The site on UPF0102 protein IMCC26207_110136, from Actinomycetota, poses a problem of mixed chemistry. Nonpolar side chains lie beside acidic and basic ones, on a surface assembled from strands, loops and helix ends. A binder must cover the greasy parts while compensating any polar group it takes away from water. The target sequence shown may be a single domain of the protein, and the binder is an 87-residue minibinder. The structures and binding effects below are presumably sensible estimates from prediction, but none has been measured.

Target: MPIAFQRGSGAANREQMSTSRFDPRKLGAYGENLVTQWYLDRGYCVLERNWRCRSGELDIILAKGRNVVICEVKTRSSERYGTPLEAVGPAKQRKLRRLAAQWLREEAPFKPDSVRFDVAGVMGRQIQVVVSAL

Starting design: MESASAFRKIRRFFRNILKGGLSEESLRFLLALLKENRSSMARQFASYSPEERAAVRAEMYEDVDAIVRRNPKYRDEFERFLRIFEQ

Folding the sequences together gives this model.
């Protein structure tokens, strides 16, 4: 289920009117929607999608009770054995923690009991979530 | 969250739910937050200027209407919340 298949195999020919079918925002939004639904099915609620500040962005922020999850979403190619965690190196981890601290100060609608970081990989319609990845 | 910013943060969460990610769990969580913070939100609303009160009232009625149209079983609970803006 490679990302390239999803982007361009049978659909590489143009539809009747538009090139918008290759819009990266639609592909990213599709992956985020799958991950969001995975959490919703498990009793989480969504606090933020695509939260952005001057320093960067956080993909999805969720809560179950007062336990907050910050989830980074990565679209993967057809490589079957890489984990989503491998796409989040030490520098990115430090940035995510700094952004999370900022969101907690500026935007969180309650004081969390806990905060954790998950990483989700999306390949086609399949997802892999690494809980407490960071 | 007793600070003046708590109301703004809850209003932001309200709008985020409207943009997507609606679920029973999200609506129940929002309602729990509204109930928990009702008194502080009412006090903060009462402290706003007349112009800001009018703007906030309009925003909250629109947001609640949008949620209730899609989730009519929560109408009574959200309408009880809206009463803080009736004064």
């Amino acid at each position: 289920m490679p990302i390239a298949f999803q982007r361009g195999s049978g659909a590489a020919n143009r539809e009747q009117m538009s090139t918008s079918r290759f819009d990266p925002r639609k592909l990213g939004a599709y992956g985020e929607n799958l991950v969001t639904q995975w959490y919703l099915d498990r009793g989480y609620c969504v606090l933020e999608r695509n939260w952005r500040c001057r320093s960067g962005e956080l993909d999805i922020i969720l809560a179950k009770g007062r336990n907050v999850v910050i989830c980074e979403v990565k679209t993967r190619s057809s490589e079957r054995y890489g984990t989503p965690l491998e796409a989040v190196g030490p520098a990115k981890q430090r940035k995510l923690r700094r952004l999370a601290a900022q969101w907690l100060r500026e935007e969180a609608p309650f004081k969390p009991d806990s905060v954790r970081f998950d990483v989700a990989g999306v390949m086609g319609r399949q997802i892999q979530v690494v809980v407490s990845a960071l | 969250m007793e600070s003046a910013s708590a109301f703004r943060k809850i209003r932001r969460f309200f709008r985020n739910i409207l943009k997507g990610g609606l679920s029973e769990e999200s609506l129940r969580f929002l309602l729990a937050l509204l109930k928990e913070n009702r008194s502080s939100m009412a006090r903060q609303f009462a402290s706003y200027s007349p112009e800001e009160r009018a703007a906030v009232r309009a925003e909250m009625y629109e947001d609640v209407d949008a949620i209730v149209r899609r989730n009519p079983k929560y109408r009574d609970e959200f309408e009880r919340f809206l009463r803080i803006f009736e004064q």

At the outset, the binder's first helix sets Arg8, Lys9 and Arg12 against the target's Arg105 to Pro109 stretch, while binder Arg12, Phe13 and Asn16 reach target strand residues Leu47 and Glu48. On the second helix, Phe29 and Leu33 cover a largely nonpolar patch around target Phe110, and Glu36 pairs with target Arg66. Each step edits the working design, meaning the best so far, and is compared with it.

The first step, Glu25Trp in the second helix, is predicted to destabilize the complex. Tryptophan rests against target Gly43 just as glutamate does, finding no new partner for its large ring, and binder Ser26 loses touch with target Cys45. The starting sequence remains the working design.

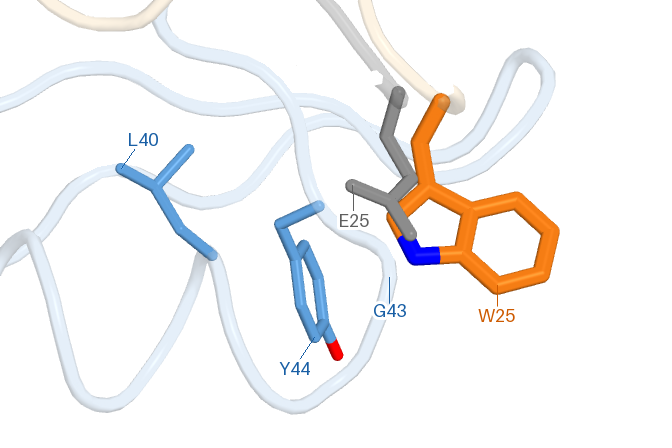
Glu25Trp near target Leu40, Gly43 and Tyr44, with the old side chain gray, the new one orange and target residues blue. Only one of the repeated predictions is pictured each time, with dashes for its possible hydrogen bonds; the text follows the consensus of the predictions, so the two can differ.

Lys9Ala, in the first helix, also has a destabilizing effect in the prediction. Lysine hydrogen-bonds to the backbone of target Arg105 and lies along Glu106 through Pro109, whereas alanine reaches only Pro109. Binder Arg12 settles against target Glu48, but second-helix contacts with target Cys45 and Gly65 disappear. Position 9 seems to need reach and a hydrogen-bond donor, and lysine stays.

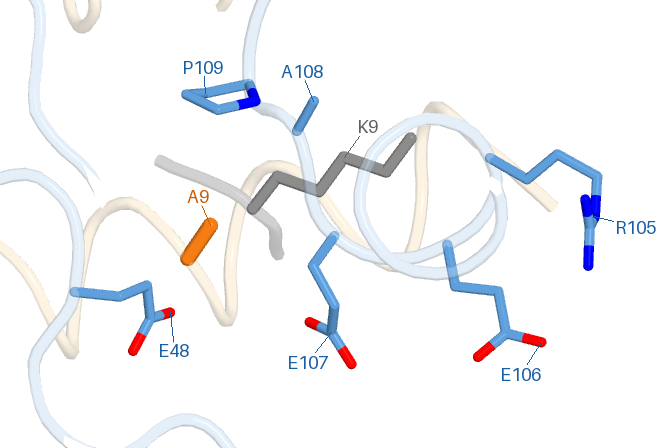
Lys9Ala with target Glu48 and Arg105 through Pro109.

Phe29Tyr is predicted to destabilize the complex severely, leaving the binder without a reliable placement. Phenylalanine sits among target Cys45, Ala63, Gly65 and Phe110. The added hydroxyl may be hard to accommodate there in this version of the binder, though no dependable contacts exist to confirm that. The edit is dropped.

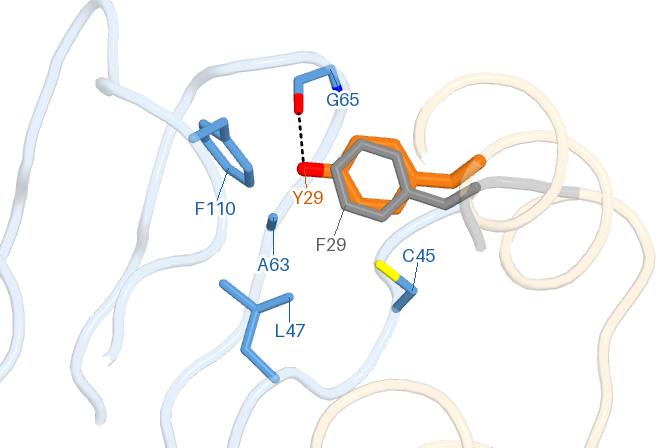
Phe29Tyr among target Cys45, Leu47, Ala63, Gly65 and Phe110.

With Phe13Val + Asn16Tyr + Glu25Phe, the computed complex is again strongly destabilized, and its arrangement is uncertain. The edits shrink the side chain covering target Leu47, replace the amide that bonds to Glu48 and the Leu47 backbone, and put a ring beside Gly43. Any could be responsible, and none is kept.

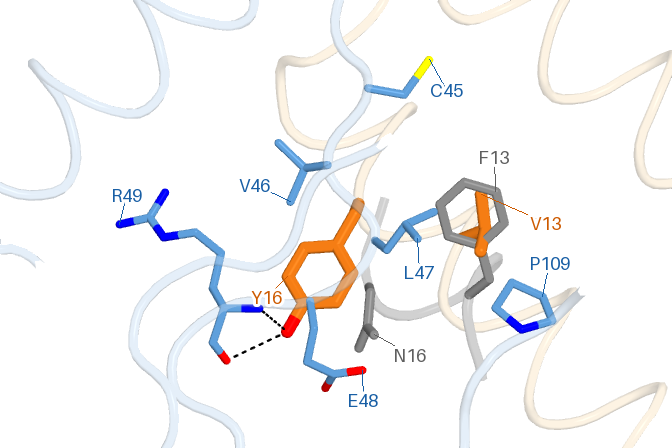
Asn16Tyr and Phe13Val with target Cys45 through Arg49 and Pro109.

Lys9Arg + Phe13His + Phe29His is predicted to stabilize the complex. Arginine extends the hydrogen bonding at position 9 from the backbone of target Arg105 to those of Leu104, Glu106 and Ala108, as suits a guanidinium group facing the exposed carbonyls at a helix end. Binder His13 keeps target Leu47 and adds Pro109. Binder His29 gives up target Ala63 but still lies against Cys45, Gly65 and Phe110, and now hydrogen-bonds to the Gly65 backbone. Binder Ser26 slips off target Cys45. The edits share the credit and together enter the working design.

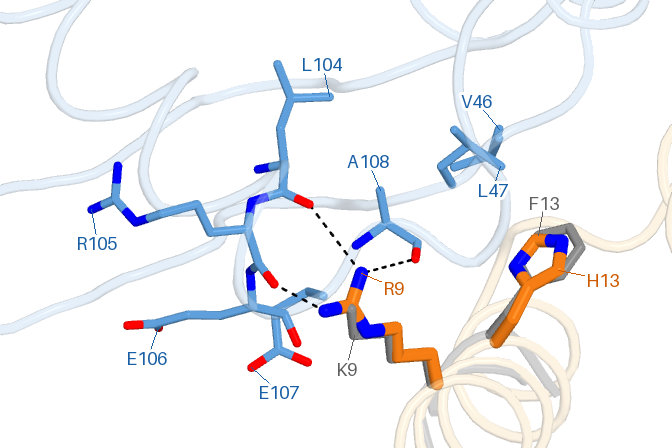
Lys9Arg and Phe13His with target Val46, Leu47 and Leu104 through Ala108.

Next, Arg9Lys + Arg12Tyr + Glu36His sharply destabilizes the modelled complex, which no longer has a well-defined geometry. These edits remove the guanidinium at 9, the charge at 12 that pairs with target Glu48 and Glu107, and the acid that pairs with target Arg66. Losing ion pairs on both helices is a plausible cause, and the variant is discarded.

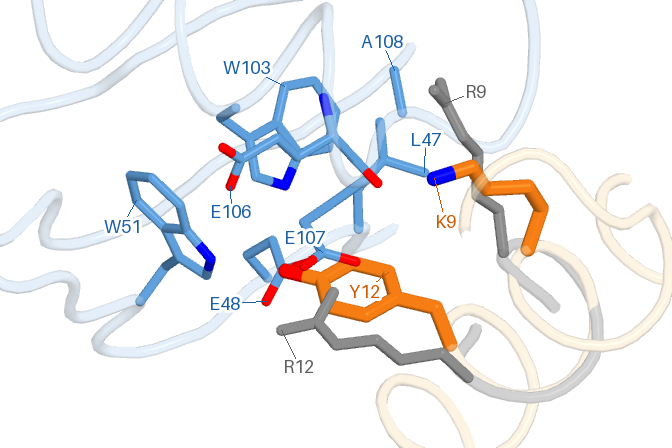
Arg9Lys and Arg12Tyr, overlaid on the earlier pose, with target Leu47, Glu48, Trp51, Trp103 and Glu106 through Ala108.

A large predicted destabilization also follows Arg9Lys + Glu25Ser + Glu36Leu, with no trustworthy docking. Binder Arg12 is untouched this time, but leucine cannot form a salt bridge with target Arg66, and serine shortens the side chain beside target Gly43. Since lysine at 9 supports an interface in the starting design, its return is unlikely to be the whole explanation. The working design stands.

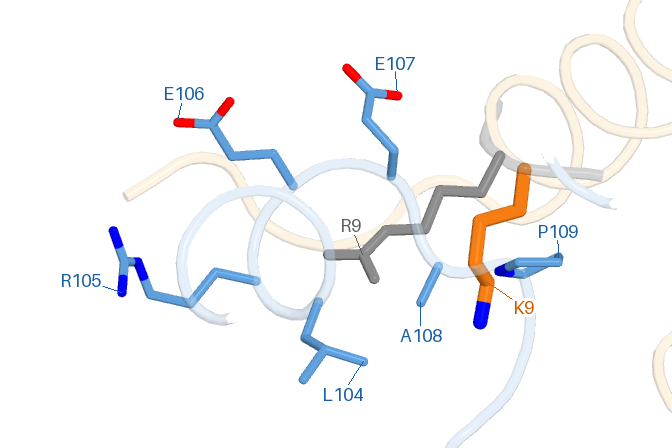
Arg9Lys, overlaid on the earlier pose, with target Leu104 through Pro109.

Asn16Arg alone is predicted to destabilize the complex greatly, and the binder's position becomes unclear. Asparagine's short amide bonds to target Glu48 and the backbone of Leu47. Arginine might seem a natural partner for that glutamate, but it is probably too long for this close approach to the strand. Asparagine is retained.

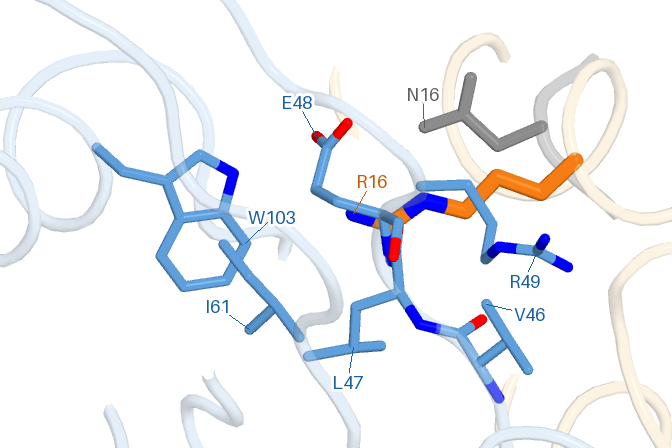
Asn16Arg, overlaid on the earlier pose, with target Val46 through Arg49, Ile61 and Trp103.

For Gly21Phe + Ser23Met + His29Val, the prediction is a heavily destabilized complex with no settled binding mode. Binder Gly21 and Ser23, in the loop between the helices, only graze target Val46 and Leu40. Bulk there may distort the turn, while valine at 29 lacks both the ring and a donor for the target Gly65 backbone. All three edits are set aside.

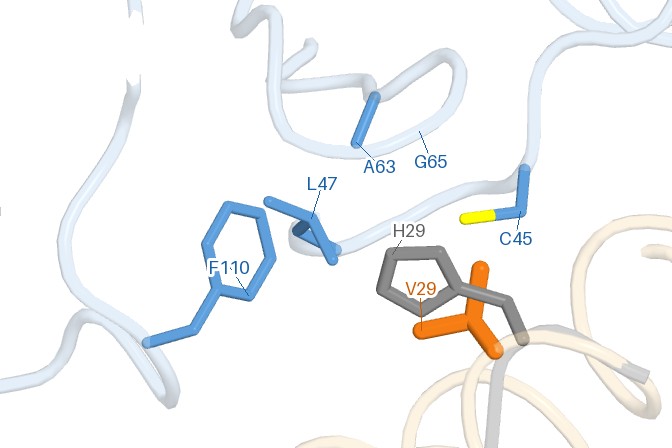
His29Val, overlaid on the earlier pose, with target Cys45, Leu47, Ala63, Gly65 and Phe110.

Glu25Gln + Leu33Ile + Asn37Asp, all in the second helix, is predicted to stabilize the complex substantially. Where glutamate merely rests on target Gly43, glutamine hydrogen-bonds to the backbones of Leu40 and Tyr44; an amide can donate to carbonyls, which a carboxylate cannot. Isoleucine keeps target Phe110 and trades Pro109 for Arg66. Position 37, previously without a lasting partner, now forms a salt bridge with that same arginine.

Elsewhere, binder Leu22 and His29 pick up target Val46 and Ala63, while binder Arg9 and Asn16 lose their bonds to the backbones of target Glu106 and Leu47. The gain cannot be assigned to one edit, and the set becomes part of the working design.

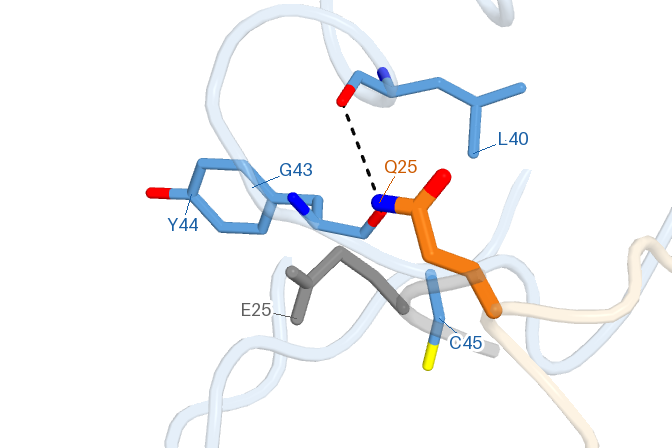
Glu25Gln with target Leu40, Gly43, Tyr44 and Cys45.

Ser26Asp further stabilizes the predicted complex and is carried forward. Serine at this point hydrogen-bonds to the backbone of target Val46, and aspartate does too, perhaps more firmly as a charged acceptor for the backbone NH. Binder Asn16 regains its bond to target Leu47, while the new contacts with Val46 and Ala63 from binder Leu22 and His29 fade. These exchanges only partly explain the gain.

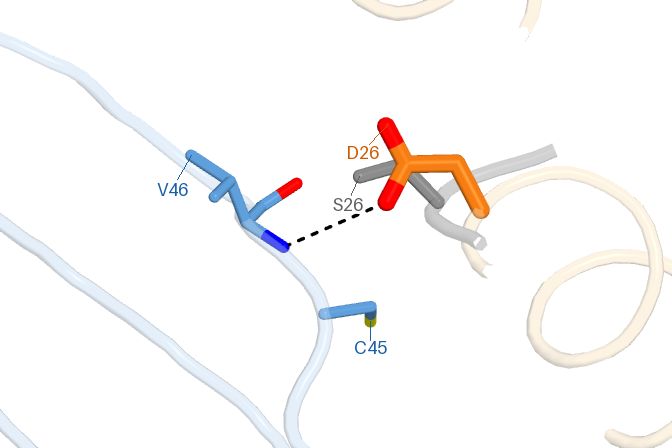
Ser26Asp beside target Cys45 and Val46.

Arg12Tyr + His13Lys + Gln25Asn is expected to destabilize the complex markedly. Tyrosine only brushes target Glu48 and Glu107, where arginine forms salt bridges. Lysine finds the target Val46 backbone but abandons Leu47 and Pro109, and the shorter amide at 25 reaches target Tyr44 but not Leu40. Binder Asn16 also lets go of target Leu47. With losses spread this widely, no single edit can be blamed, and none is adopted.

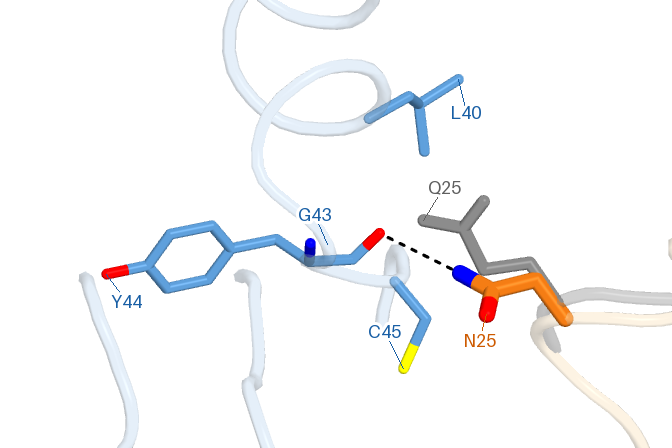
Gln25Asn with target Leu40, Gly43, Tyr44 and Cys45.

Modelled stability also drops steeply with Arg8Ser + Asp26Leu + Ile33Asn. Serine loses arginine's hold on target Glu107 and the Glu106 backbone. Leucine leans on target Cys45 but cannot hydrogen-bond to Val46, while asparagine stays against target Phe110 and bonds to Arg66. Binder His13, His29 and Leu30 gain contacts, but binder Asn16 and Gln25 lose backbone bonds to target Leu47 and Leu40. The new contacts apparently do not repay the lost polar ones, so the working design is unchanged.

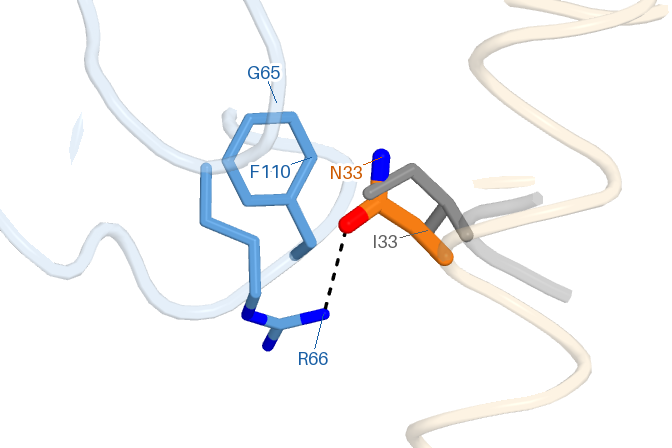
Ile33Asn with target Gly65, Arg66 and Phe110.

Met41Leu leaves the predicted stability essentially as it is. Neither side chain at this second-helix position of the binder has a persistent contact with the target, so the swap has little to act on. Methionine stays.

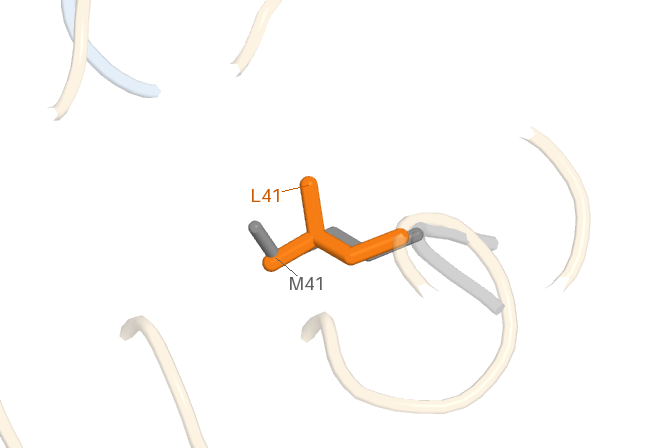
Met41Leu in the binder, with no target residue close enough to draw.

His13Tyr + Asp26Glu + His29Tyr is predicted to destabilize the complex considerably. Both tyrosines preserve the histidines' contacts, including the bond from 29 to the target Gly65 backbone, so tyrosine can be accommodated there in this setting. The longer glutamate, however, loses the target Val46 backbone and scarcely meets Cys45. Binder Gln25 gains target Cys45, but binder Asn16 and Ile33 lose target Leu47 and Arg66. Poor spacing at 26, larger rings shifting the helices, or both could be at work. The edits are dropped.

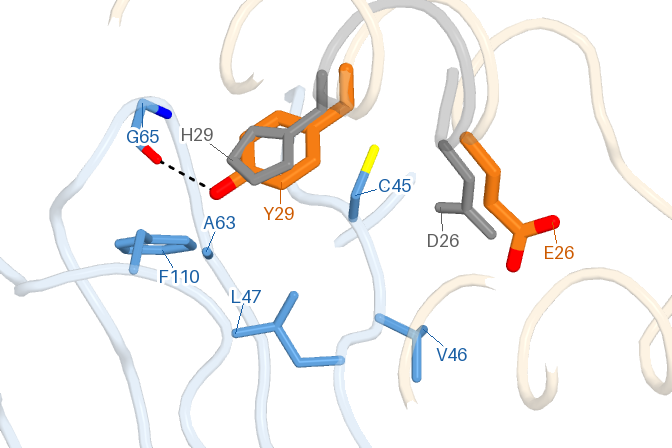
His29Tyr and Asp26Glu with target Cys45 through Leu47, Ala63, Gly65 and Phe110.

Arg9Phe + Arg12Ser + Asp37Asn brings a major predicted destabilization, and no convincing complex emerges. Phenylalanine offers no donor for the target Arg105 backbone, and the other edits neutralize the partners of target Glu48, Glu107 and Arg66. That combined loss probably explains the result, and the charged residues are kept.

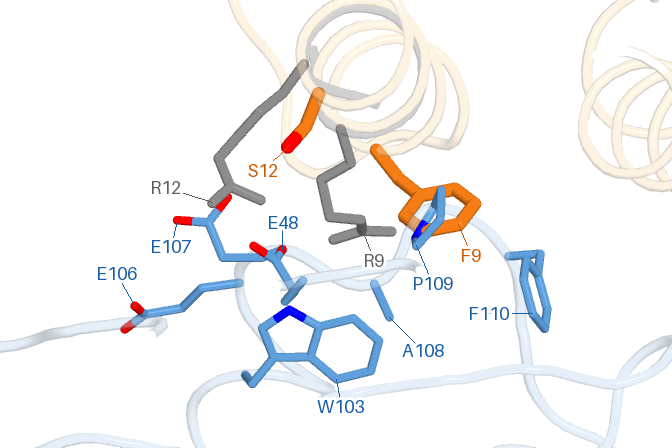
Arg9Phe and Arg12Ser, overlaid on the earlier pose, with target Glu48, Trp103 and Glu106 through Phe110.

Ser3Gly neither stabilizes nor destabilizes the computed complex appreciably. The position lies at the start of the first helix, where neither residue engages the target consistently. Serine remains.

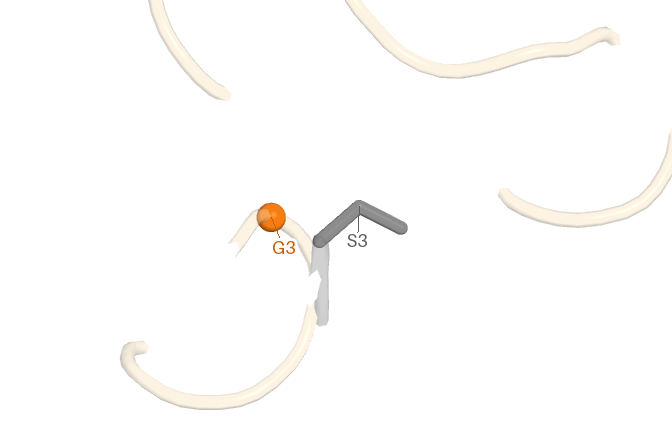
Ser3Gly in the binder, with no target residue near enough to draw.

Arg8Leu + Arg12Asp + Gln25Glu is predicted to destabilize the complex profoundly, leaving its geometry unresolved. Leucine removes a partner of target Glu107, aspartate brings a negative charge toward Glu48 and Glu107, and glutamate removes the amide that bonds to target Leu40 and Tyr44. Repulsion and lost hydrogen bonds are likely contributors, and the variant is not kept.

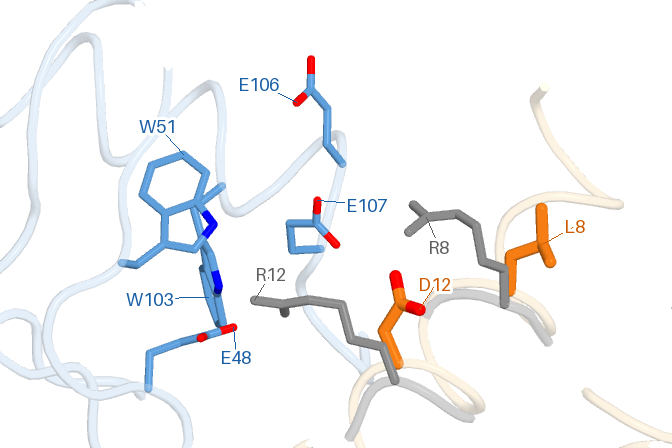
Arg12Asp and Arg8Leu, overlaid on the earlier pose, with target Glu48, Trp51, Trp103, Glu106 and Glu107.

The best design overall carries Lys9Arg + Phe13His + Glu25Gln + Ser26Asp + Phe29His + Leu33Ile + Asn37Asp. It is predicted to form a far more stable complex than the starting design, with a confidently modelled interface.

Final design: MESASAFRRIRRHFRNILKGGLSEQDLRHLLAILKEDRSSMARQFASYSPEERAAVRAEMYEDVDAIVRRNPKYRDEFERFLRIFEQ

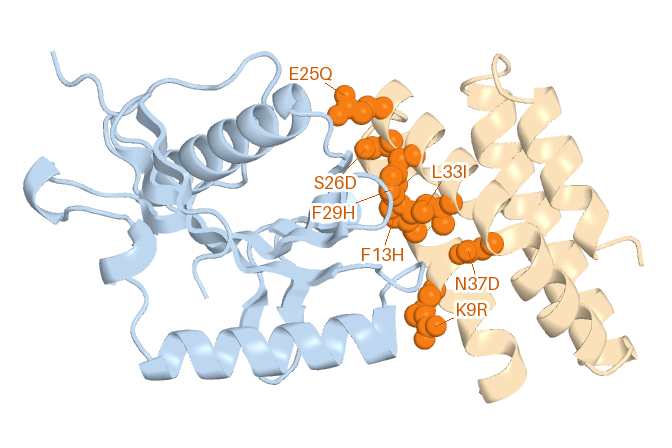
The whole final complex, with the target pale blue, the binder pale orange and side chains that differ from the start as orange spheres.

The predictions favor complementary charges on both helices. Binder Arg8 and Arg12 serve the target's acidic Glu107 and Glu48, a long donor such as Arg9 meets the backbone around target Arg105, and binder Glu36 and Asp37 pair with target Arg66. They also favor polar side chains sized to reach the target's backbone: Asn16 for target Leu47, Gln25 for Leu40 and Tyr44, and Asp26 for Val46. Over the nonpolar patch, the preferred combination is binder His13 on target Leu47 and Pro109, binder His29 on Cys45 and Phe110 with a bond to Gly65, and binder Ile33 on Phe110 and Arg66.

Single edits argue against alanine at binder position 9, arginine at 16, tryptophan at 25 and, at least in the starting design, tyrosine at 29. Grouped edits suggest, less specifically, avoiding removal or reversal of the paired charges and replacement of Asp26 with a longer or nonpolar side chain.